Target, a bacterial transcriptional regulator (possibly one domain of it): MDATHRRFASECFNAAWDLLAKRDRTPEEVDEMIDLAHASRWHWTQTKECTPSNLAVGAWQLSRVYAVAGRQDDALHHGQVSLRLCRDNDLSAFHEGYAYEALARAASDPDRGRYLAIAHDLASRVEDEESREALLADLATV
Starting binder, a nanobody: DVQLQASGGGSVQAGGSLRLSCVASQNIDNLYLMGWYRQVPGSQRERVALIFWHSIRYAGSVEGRFTISRDNAKNSIYLQMNNLKPEDSAVYYCRALDDPDYWGQGTQVTVSS

Computed backbone of the complex, before any changes:
Amino acid sequence: MDATHRRFASECFNAAWDLLAKRDRTPEEVDEMIDLAHASRWHWTQTKECTPSNLAVGAWQLSRVYAVAGRQDDALHHGQVSLRLCRDNDLSAFHEGYAYEALARAASDPDRGRYLAIAHDLASRVEDEESREALLADLATV
Amino acid sequence: DVQLQASGGGSVQAGGSLRLSCVASQNIDNLYLMGWYRQVPGSQRERVALIFWHSIRYAGSVEGRFTISRDNAKNSIYLQMNNLKPEDSAVYYCRALDDPDYWGQGTQVTVSS
């Protein structure tokens, strides 16, 4: 049961990403990617293997899913959840940078600009070059 | 600790295909980074194909020819290498970053003209 929950948590996360990668989604596919992102998070809550990083990344995915669906308030909410998990658990600058990326993508100016500035500062503190470049690339699309 | 086991290398003629596998000993979900690097003796390891939580990135020299994929049920990532060229000859390493940085043992790919 515990291993099954872990498996579905990761499979639902990946399936939500497959839908997020599409250029054109049907309304049914939008509903499905929201369902998958929530299912992923729920399955994490059911396994002892869950870490704060799993929950922070899941919240980040939920923020992105809702932003793509045009649901700004939900996107902001889940971005804030991701940020709080990062701070409460001392997660890396990479994790926190992505929490601010999610908030920036969901927000309107002037908050968008403020979140982007914070995310760029956090990116400068990511020691791994590949991880830093990935975060910077995503920030350029906000 | 995550332990990574890379396999699937071998010798092939130019234009051929190979499929590399990397099996993790633990949960690979939500790792910062998993992916493939390669190294020719005397050079630094170079990026080939990377999976982050939310994106896939390829080195320009392999884009369109190589495909990275994942199978969470098997805790594995794969690298499908098509239309192989002699310059693709290298030891291929899989990597997982989750503080600390984990590297698998390499698997040799040799592409002959």
């Amino acid at each position: 049961m515990d291993a099954t929950h872990r498996r579905f948590a990761s499979e639902c996360f990946n399936a939500a990403w497959d839908l997020l990668a599409k250029r054109d989604r049907t309304p049914e596919e939008v509903d499905e990617m929201i369902d998958l992102a929530h299912a992923s998070r729920w399955h994490w809550t059911q396994t002892k293997e869950c870490t704060p990083s799993n929950l922070a990344v899941g919240a980040w995915q939920l923020s992105r899913v809702y932003a793509v669906a045009g649901r700004q308030d939900d996107a902001l909410h889940h971005g804030q959840v991701s940020l709080r998990l990062c701070r409460d658990n001392d997660l890396s600058a990479f994790h926190e940078g992505y929490a601010y990326e999610a908030l920036a993508r969901a927000a309107s100016d002037p908050d968008r600009g403020r979140y982007l500035a914070i995310a760029h500062d956090l990116a400068s503190r990511v020691e791994d070059e590949e991880s830093r470049e990935a975060l910077l690339a995503d920030l350029a699309t906000v | 600790d995550v332990q990574l086991q890379a396999s699937g290398g071998g010798s092939v003629q130019a234009g051929g295909s190979l499929r590399l596998s990397c099996v993790a000993s633990q949960n690979i979900d939500n790792l910062y980074l998993m992916g493939w690097y390669r190294q020719v003796p005397g050079s630094q390891r170079e990026r080939v194909a990377l999976i982050f939580w939310h994106s896939i990135r390829y080195a320009g020299s392999v884009e369109g020819r190589f495909t990275i994929s994942r199978d969470n049920a098997k805790n594995s990532i794969y690298l499908q290498m098509n239309n192989l060229k002699p310059e693709d000859s290298a030891v291929y390493y899989c990597r997982a970053l989750d503080d600390p940085d984990y590297w698998g043992q390499g698997t040799q790919v040799t592409v002959s003209s």

Residues are numbered sequentially along each chain as shown. The changes in binding and in contacts described here are what a structure prediction model expects, not measurements, and real binding may differ.

The site on the target is mostly helical and mixes three kinds of surface. Aromatic side chains (W17, W44, W60, F94, Y98) offer greasy, flat patches. Acidic residues (E130, E133, D138 on helices, E49 and D128 in loops) give it a strong negative character. Smaller or polar residues (S10, T51, S53, N54, S131, A134) fill the spaces between, and R6 is a lone positive charge at one edge.

In the starting model, the nanobody's CDR1 reaches this surface through N27 on R6, D29 on S10 and W44, N30 on N54 and V57, Y32 on F94 and H95, and L33 on E130. In CDR2, L50 and F52 lie against E130, with F52 also touching F94 and A134; W53 sits among F13, V57, W60, F94 and Y98, and H54 hydrogen-bonds to D138. In CDR3, R95 forms a salt bridge with D128, beside L97. Framework residue R47 pairs with E130. The starting design is the first baseline.

Candidate 1: D101E

The edit lengthens an acidic side chain in the binder's CDR3. Where D101E is made, this binder's affinity is predicted to climb. D101 has no steady contact with the target, and E101 comes close to the target's E127, a like charge that offers no obvious benefit. The whole pose shifts, however. The binder's Q26 now packs on T51, N30 hydrogen-bonds to the backbone of N54, and L33 reaches S131, while W53 loses V57 and Y98 and N72 loses N14. The contacts do not explain the gain clearly. D101E is carried forward as the new baseline.

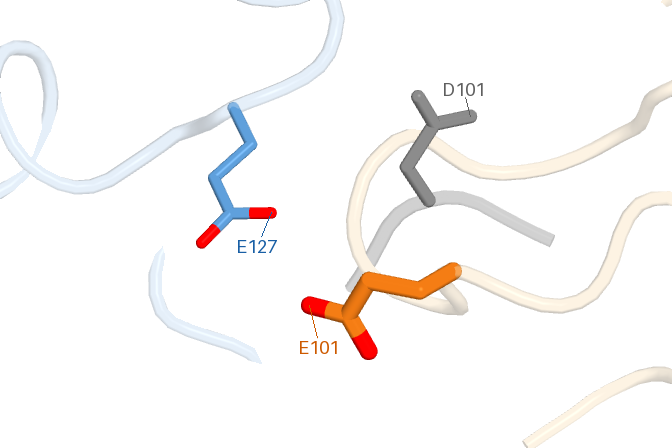
D101E, with the old side chain in gray, the new one in orange and the target's E127 in blue, the old binder being laid onto the new pose. Here and below, any dashes link polar atoms that lie close in one sampled model; only those that persist from model to model count as bonds in the text.

Candidate 2: F52V

The edit replaces a large aromatic side chain in the binder's CDR2 with a small branched one. It seems that F52V, when placed in the baseline, is favorable to binding, as far as the model can tell. In the baseline, F52 packs on the target's A134 alone. V52 packs on F94, S131 and A134, so a smaller greasy side chain probably suits this spot better. The pose shifts too, so the edit's local contacts may not be the whole story: N27 gains R6 and N30 gains a hydrogen bond to T51, while Q26 lets go of T51 and N27 of W44 and E49. The baseline now carries D101E/F52V.

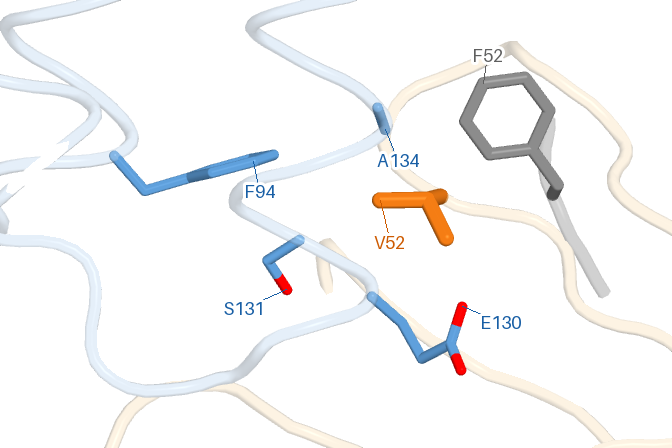
F52V, shown with the target's F94, E130, S131 and A134.

Candidate 3: D29F

The edit puts an aromatic side chain in place of an acidic one in the binder's CDR1. Binding after D29F is predicted to be weaker. In the baseline, D29 forms a salt bridge with the target's R6 and packs on W44. F29 keeps no steady contact with the target, and N27 picking up E49 does not make up for it in the prediction. The likely reason is charge: phenylalanine cannot pair with R6. The baseline stays D101E/F52V.

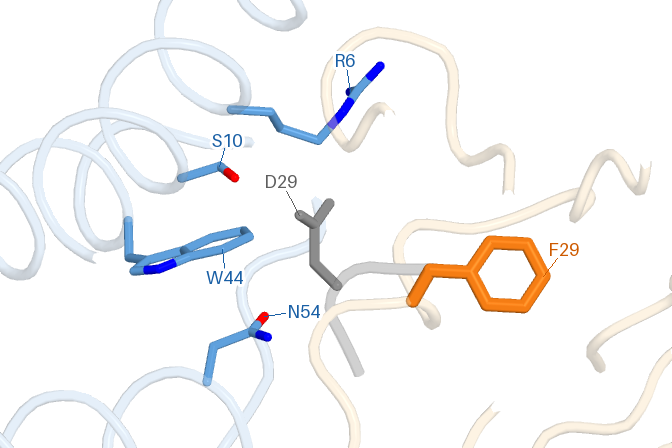
D29F, shown with the target's R6, S10, W44 and N54.

Candidate 4: D29H

The same CDR1 position of the binder now receives a histidine. D29H seems to diminish affinity, and the predicted loss is large. The salt bridge from D29 to R6 and the packing on W44 both go. H29 instead hydrogen-bonds to the target's N54 and packs on it, and N30 loses its own bonds to T51 and N54. Y32 gains contacts with N14 and W17 as the pose shifts, yet the prediction still falls. Histidine lacks the negative charge that answers R6, which probably contributes. The baseline is unchanged.

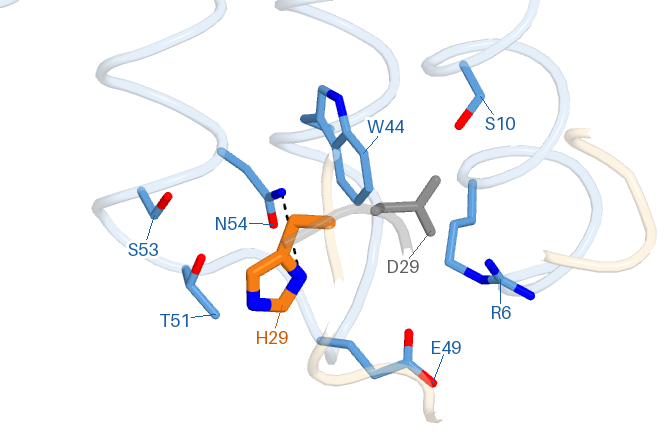
D29H, shown with the target's R6, S10, W44, E49, T51, S53 and N54.

Candidate 5: N30L

The edit swaps a polar CDR1 side chain of the binder for a greasy one of similar size. Where N30L is made, this binder's affinity is expected to slip. N30 hydrogen-bonds to the target's T51 and N54 and packs on T51. L30 keeps the packing on T51 and loses both bonds. Leucine's side chain cannot hydrogen-bond, so the loss of polar pairing is the probable cause. The baseline remains D101E/F52V.

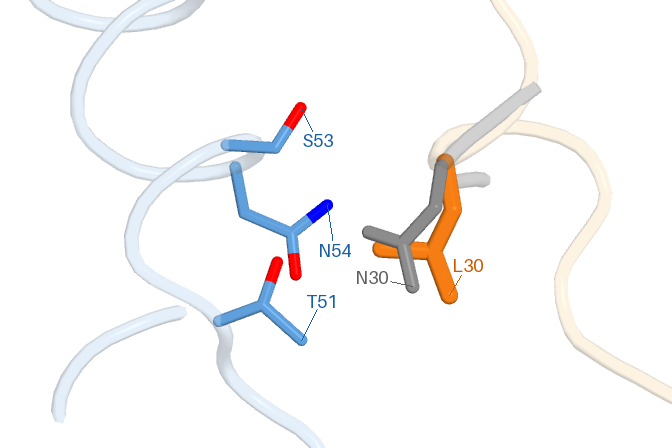
N30L, shown with the target's T51, S53 and N54.

Candidate 6: R95M

The edit removes a positive charge from the binder's CDR3 while keeping a long side chain. It seems that R95M, when placed in the baseline, is highly unfavorable to binding in the model. R95 forms a salt bridge with the target's D128, and M95 has no steady contact there. V52 gains packing on E130, with no sign that this compensates. Methionine is uncharged, so the aspartate probably loses its partner. The baseline is kept.

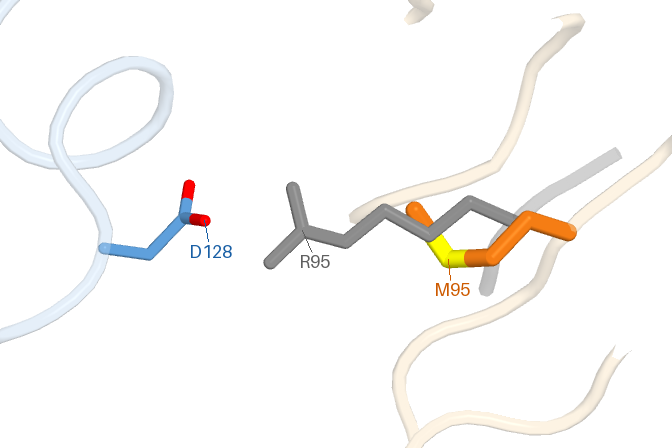
R95M, shown with the target's D128.

Candidate 7: Y32Q

The edit exchanges an aromatic side chain in the binder's CDR1 for a polar amide. Binding after Y32Q is predicted to be about the same. Y32 packs on the target's F94 and H95. Q32 still packs on F94, gives up H95, and both touches and hydrogen-bonds to S131. Nearby, N30 loses its contacts with T51, while the backbones of D29 and N30 gain hydrogen bonds to N54 and S53. The new polar contact may offset the lost aromatic one. With no clear gain, the edit is not carried forward.

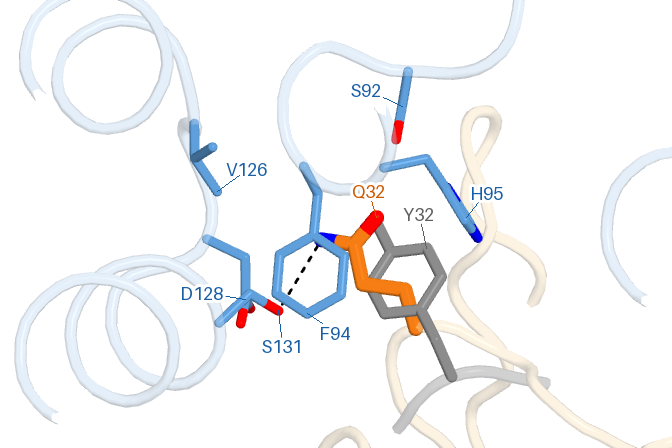
Y32Q, shown with the target's S92, F94, H95, V126, D128 and S131.

Candidate 8: L50Q

The edit makes a greasy CDR2 position of the binder polar. L50Q seems to diminish affinity in the prediction. L50 packs on the target's E130; Q50 packs there too and adds a hydrogen bond. Around it, Y37 and R95 also gain polar contacts with E130, while R57 loses its salt bridge to the same residue. Counted this way, the contacts do not account for the weaker result. The baseline still carries L50.

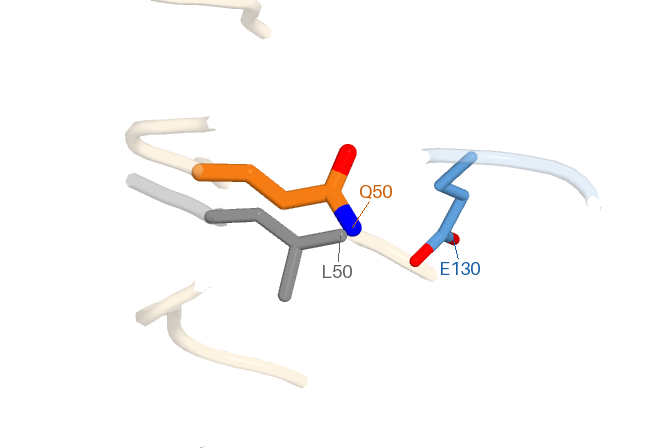
L50Q, shown with the target's E130.

Candidate 9: Y32V

The binder's CDR1 position 32 is edited again, this time to a small greasy side chain. Where Y32V is made, this binder's affinity is predicted to slip. V32 keeps packing on the target's F94 but loses H95, and N30 drops its contacts with T51 and N54. Valine is smaller than tyrosine and, unlike glutamine, cannot replace the lost surface with a side-chain hydrogen bond, which may be why it fares worse than either. The baseline keeps Y32.

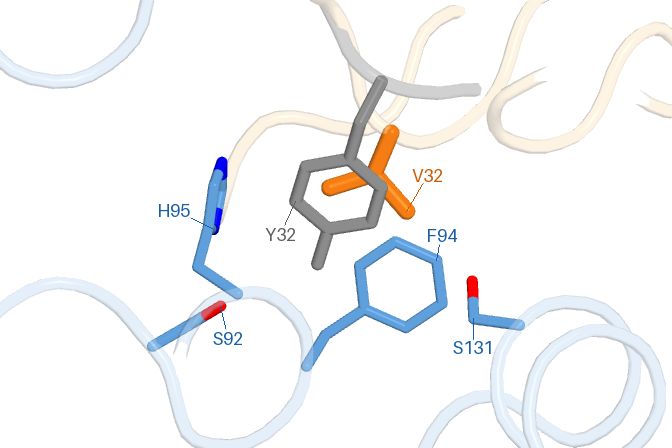
Y32V, shown with the target's S92, F94, H95 and S131.

Candidate 10: R95G

The binder's CDR3 arginine is edited to glycine, which has no side chain beyond a hydrogen. It seems that R95G, when placed in the baseline, is strongly unfavorable to predicted binding. The salt bridge to the target's D128 disappears, and the neighboring L97 also stops packing on D128. V52 gains E130 and H54 gains packing on D138, without rescuing the prediction. As with methionine, the missing positive charge is the likely problem. The baseline is unchanged.

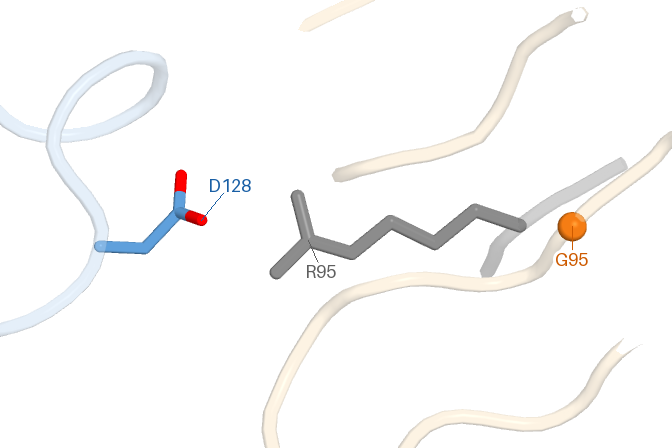
R95G, shown with the target's D128.

Candidate 11: D29W

The binder's D29 is edited to the largest aromatic side chain. Binding after D29W is predicted to be much weaker. W29 makes plenty of contact, packing on the target's S10, W44, N54 and V57, and its backbone hydrogen-bonds to S10 and N14. Yet the salt bridge to R6 is gone, the pose shifts, and N30 loses T51 and N54. Extra packing does not appear to replace the acidic group that R6 attracts. The baseline retains D29.

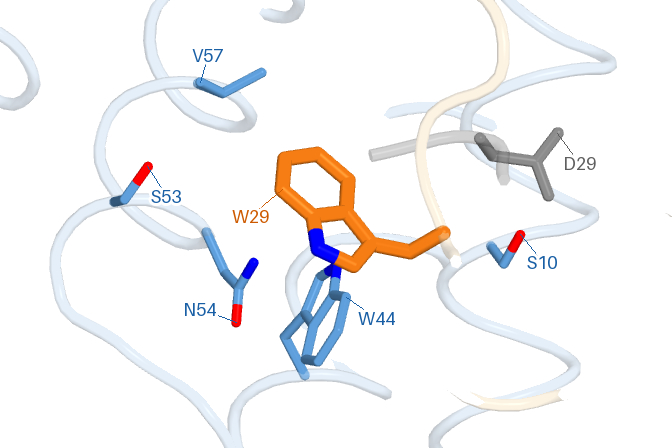
D29W, shown with the target's S10, W44, S53, N54 and V57, the old binder being laid onto the new pose.

Candidate 12: L33I

The edit moves a branch point within a greasy CDR1 side chain of the binder. L33I seems to diminish affinity, with a large predicted drop. L33 only grazes the target's D128, E130 and S131, and I33 grazes D128 and S131. So small a change in contact does not explain so large an effect. The baseline stays D101E/F52V.

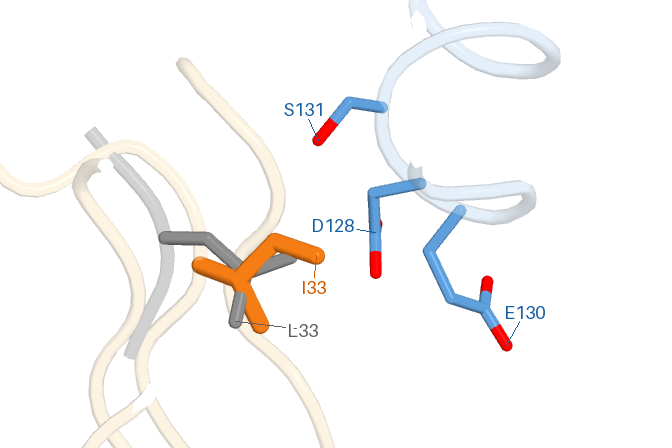
L33I, shown with the target's D128, E130 and S131.

Candidate 13: V52G

The edit strips the side chain from the binder's CDR2 position 52. Where V52G is made, this binder's affinity is predicted to fall steeply. V52 packs on the target's F94, S131 and A134; G52 holds none of them steadily. The pose shifts, with N30 leaving T51 and W53 leaving F94, while N27 gains W44 and N54. Glycine has no greasy surface to offer, which probably matters here. The baseline keeps V52.

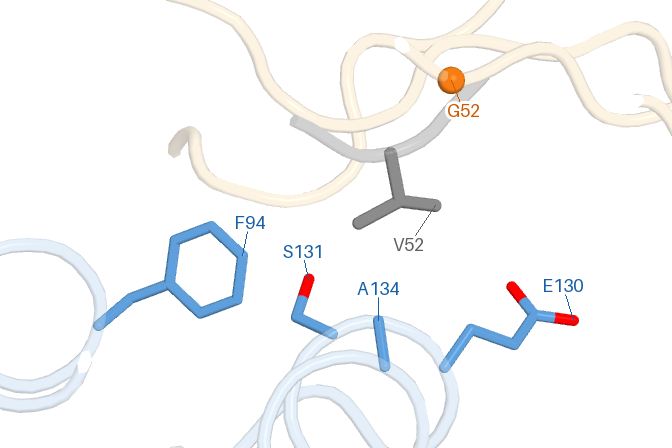
V52G, shown with the target's F94, E130, S131 and A134.

Candidate 14: Y32W

The binder's CDR1 tyrosine is edited to tryptophan. It seems that Y32W, when placed in the baseline, is favorable to predicted binding. Y32 packs on the target's F94 and H95. W32 keeps both, adds packing on S92, and hydrogen-bonds to S131. A larger aromatic surface that can also hydrogen-bond plausibly suits this mixed patch. The baseline becomes D101E/F52V/Y32W.

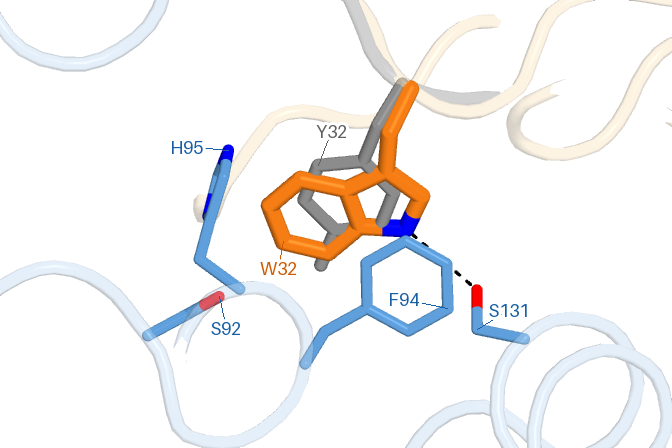
Y32W, shown with the target's S92, F94, H95 and S131.

Candidate 15: R95S

The binder's CDR3 arginine is edited to a small polar side chain. Binding after R95S is predicted to be much weaker. The salt bridge to the target's D128 is lost, S95 finds no steady contact, and L97 leaves D128. W32 also changes partners, trading S92 and S131 for S53, V57 and a hydrogen bond to H95. Serine is polar but uncharged, so it probably cannot stand in for arginine. The baseline is unchanged.

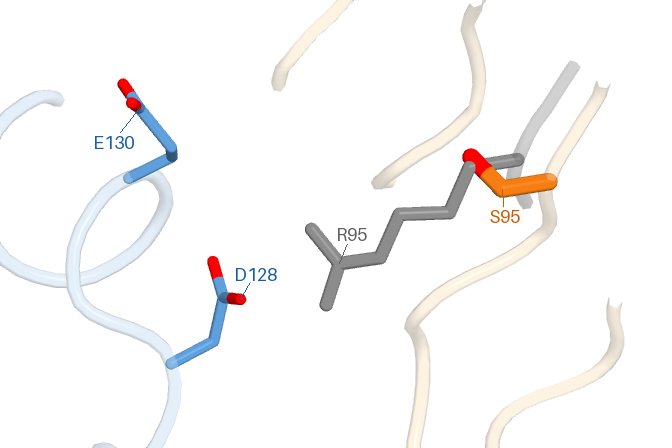
R95S, shown with the target's D128 and E130.

Candidate 16: L33F

The binder's L33 is edited to a larger, aromatic side chain. L33F seems to diminish affinity, again by a large predicted margin. F33 packs more firmly on the target's E130 than L33 does, and V52 gains F94, but W32 loses S92. The contacts leave the size of the drop unexplained. The baseline keeps L33.

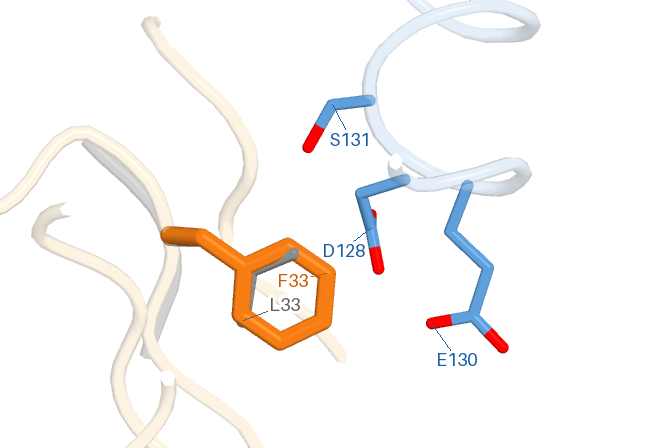
L33F, shown with the target's D128, E130 and S131.

Candidate 17: R57Y

The edit replaces a positive CDR2 side chain of the binder with an aromatic one. Where R57Y is made, this binder's affinity is predicted to be more or less preserved. R57 only brushes the target's E130, E133 and A134. Y57 packs on A134, and L33 gains packing on E130. A loosely held charge probably contributes little, so its loss may cost little. The edit is not carried forward.

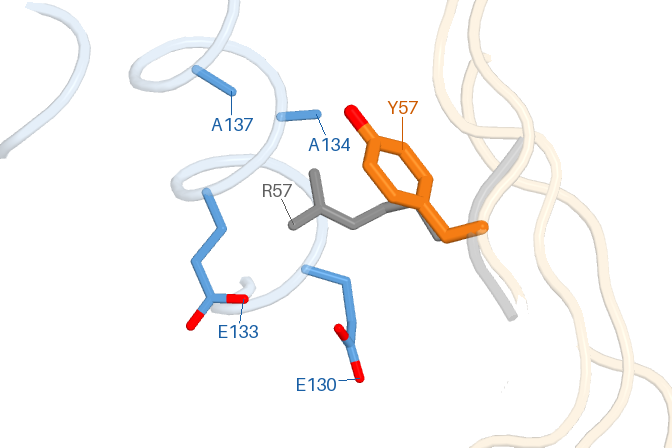
R57Y, shown with the target's E130, E133, A134 and A137.

The final design

The best design is the last baseline, D101E/F52V/Y32W, predicted to bind far better than the start: DVQLQASGGGSVQAGGSLRLSCVASQNIDNLWLMGWYRQVPGSQRERVALIVWHSIRYAGSVEGRFTISRDNAKNSIYLQMNNLKPEDSAVYYCRALDDPEYWGQGTQVTVSS

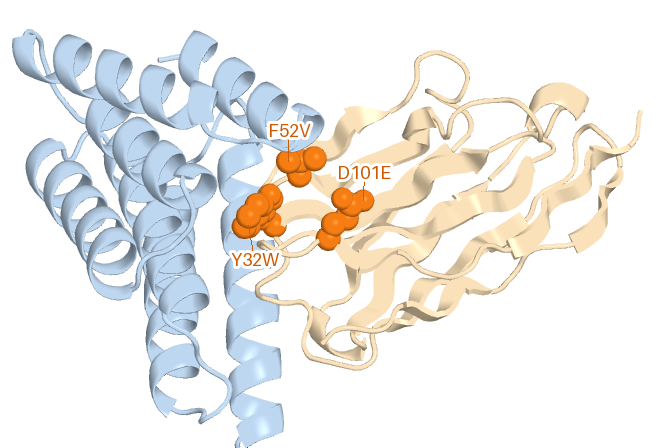
The whole final complex, with the target in pale blue, the binder in pale orange and the side chains that differ from the start as orange spheres.

What this target wants from a binder

The predictions favor a binder that matches charge at the edges of the site and fills its middle with well-sized greasy side chains. At position 29, an acidic side chain facing R6 is preferred; phenylalanine, histidine and tryptophan all do worse. At position 95, arginine facing D128 is preferred, and methionine, glycine and serine all cost heavily. Position 30 favors asparagine, which can hydrogen-bond to T51 and N54, over leucine.

Position 32 favors a broad aromatic side chain against F94 and H95, with tryptophan best, glutamine level with tyrosine, and valine too small. Position 52 favors valine over both phenylalanine and glycine, though pose shifts accompany both comparisons. Leucine is the safer choice at positions 33 and 50, for reasons the contacts do not reveal. Position 57 tolerates arginine or tyrosine. The benefit of glutamate at position 101 is also unexplained and should not be read as a general rule.

W53, among the target's aromatic residues, and H54, bonded to D138, remain prominent in the final model, but no edit tests them. What to avoid is removing a paired charge, or trading a hydrogen bond for bulk: in these predictions, added packing alone does not make up for either.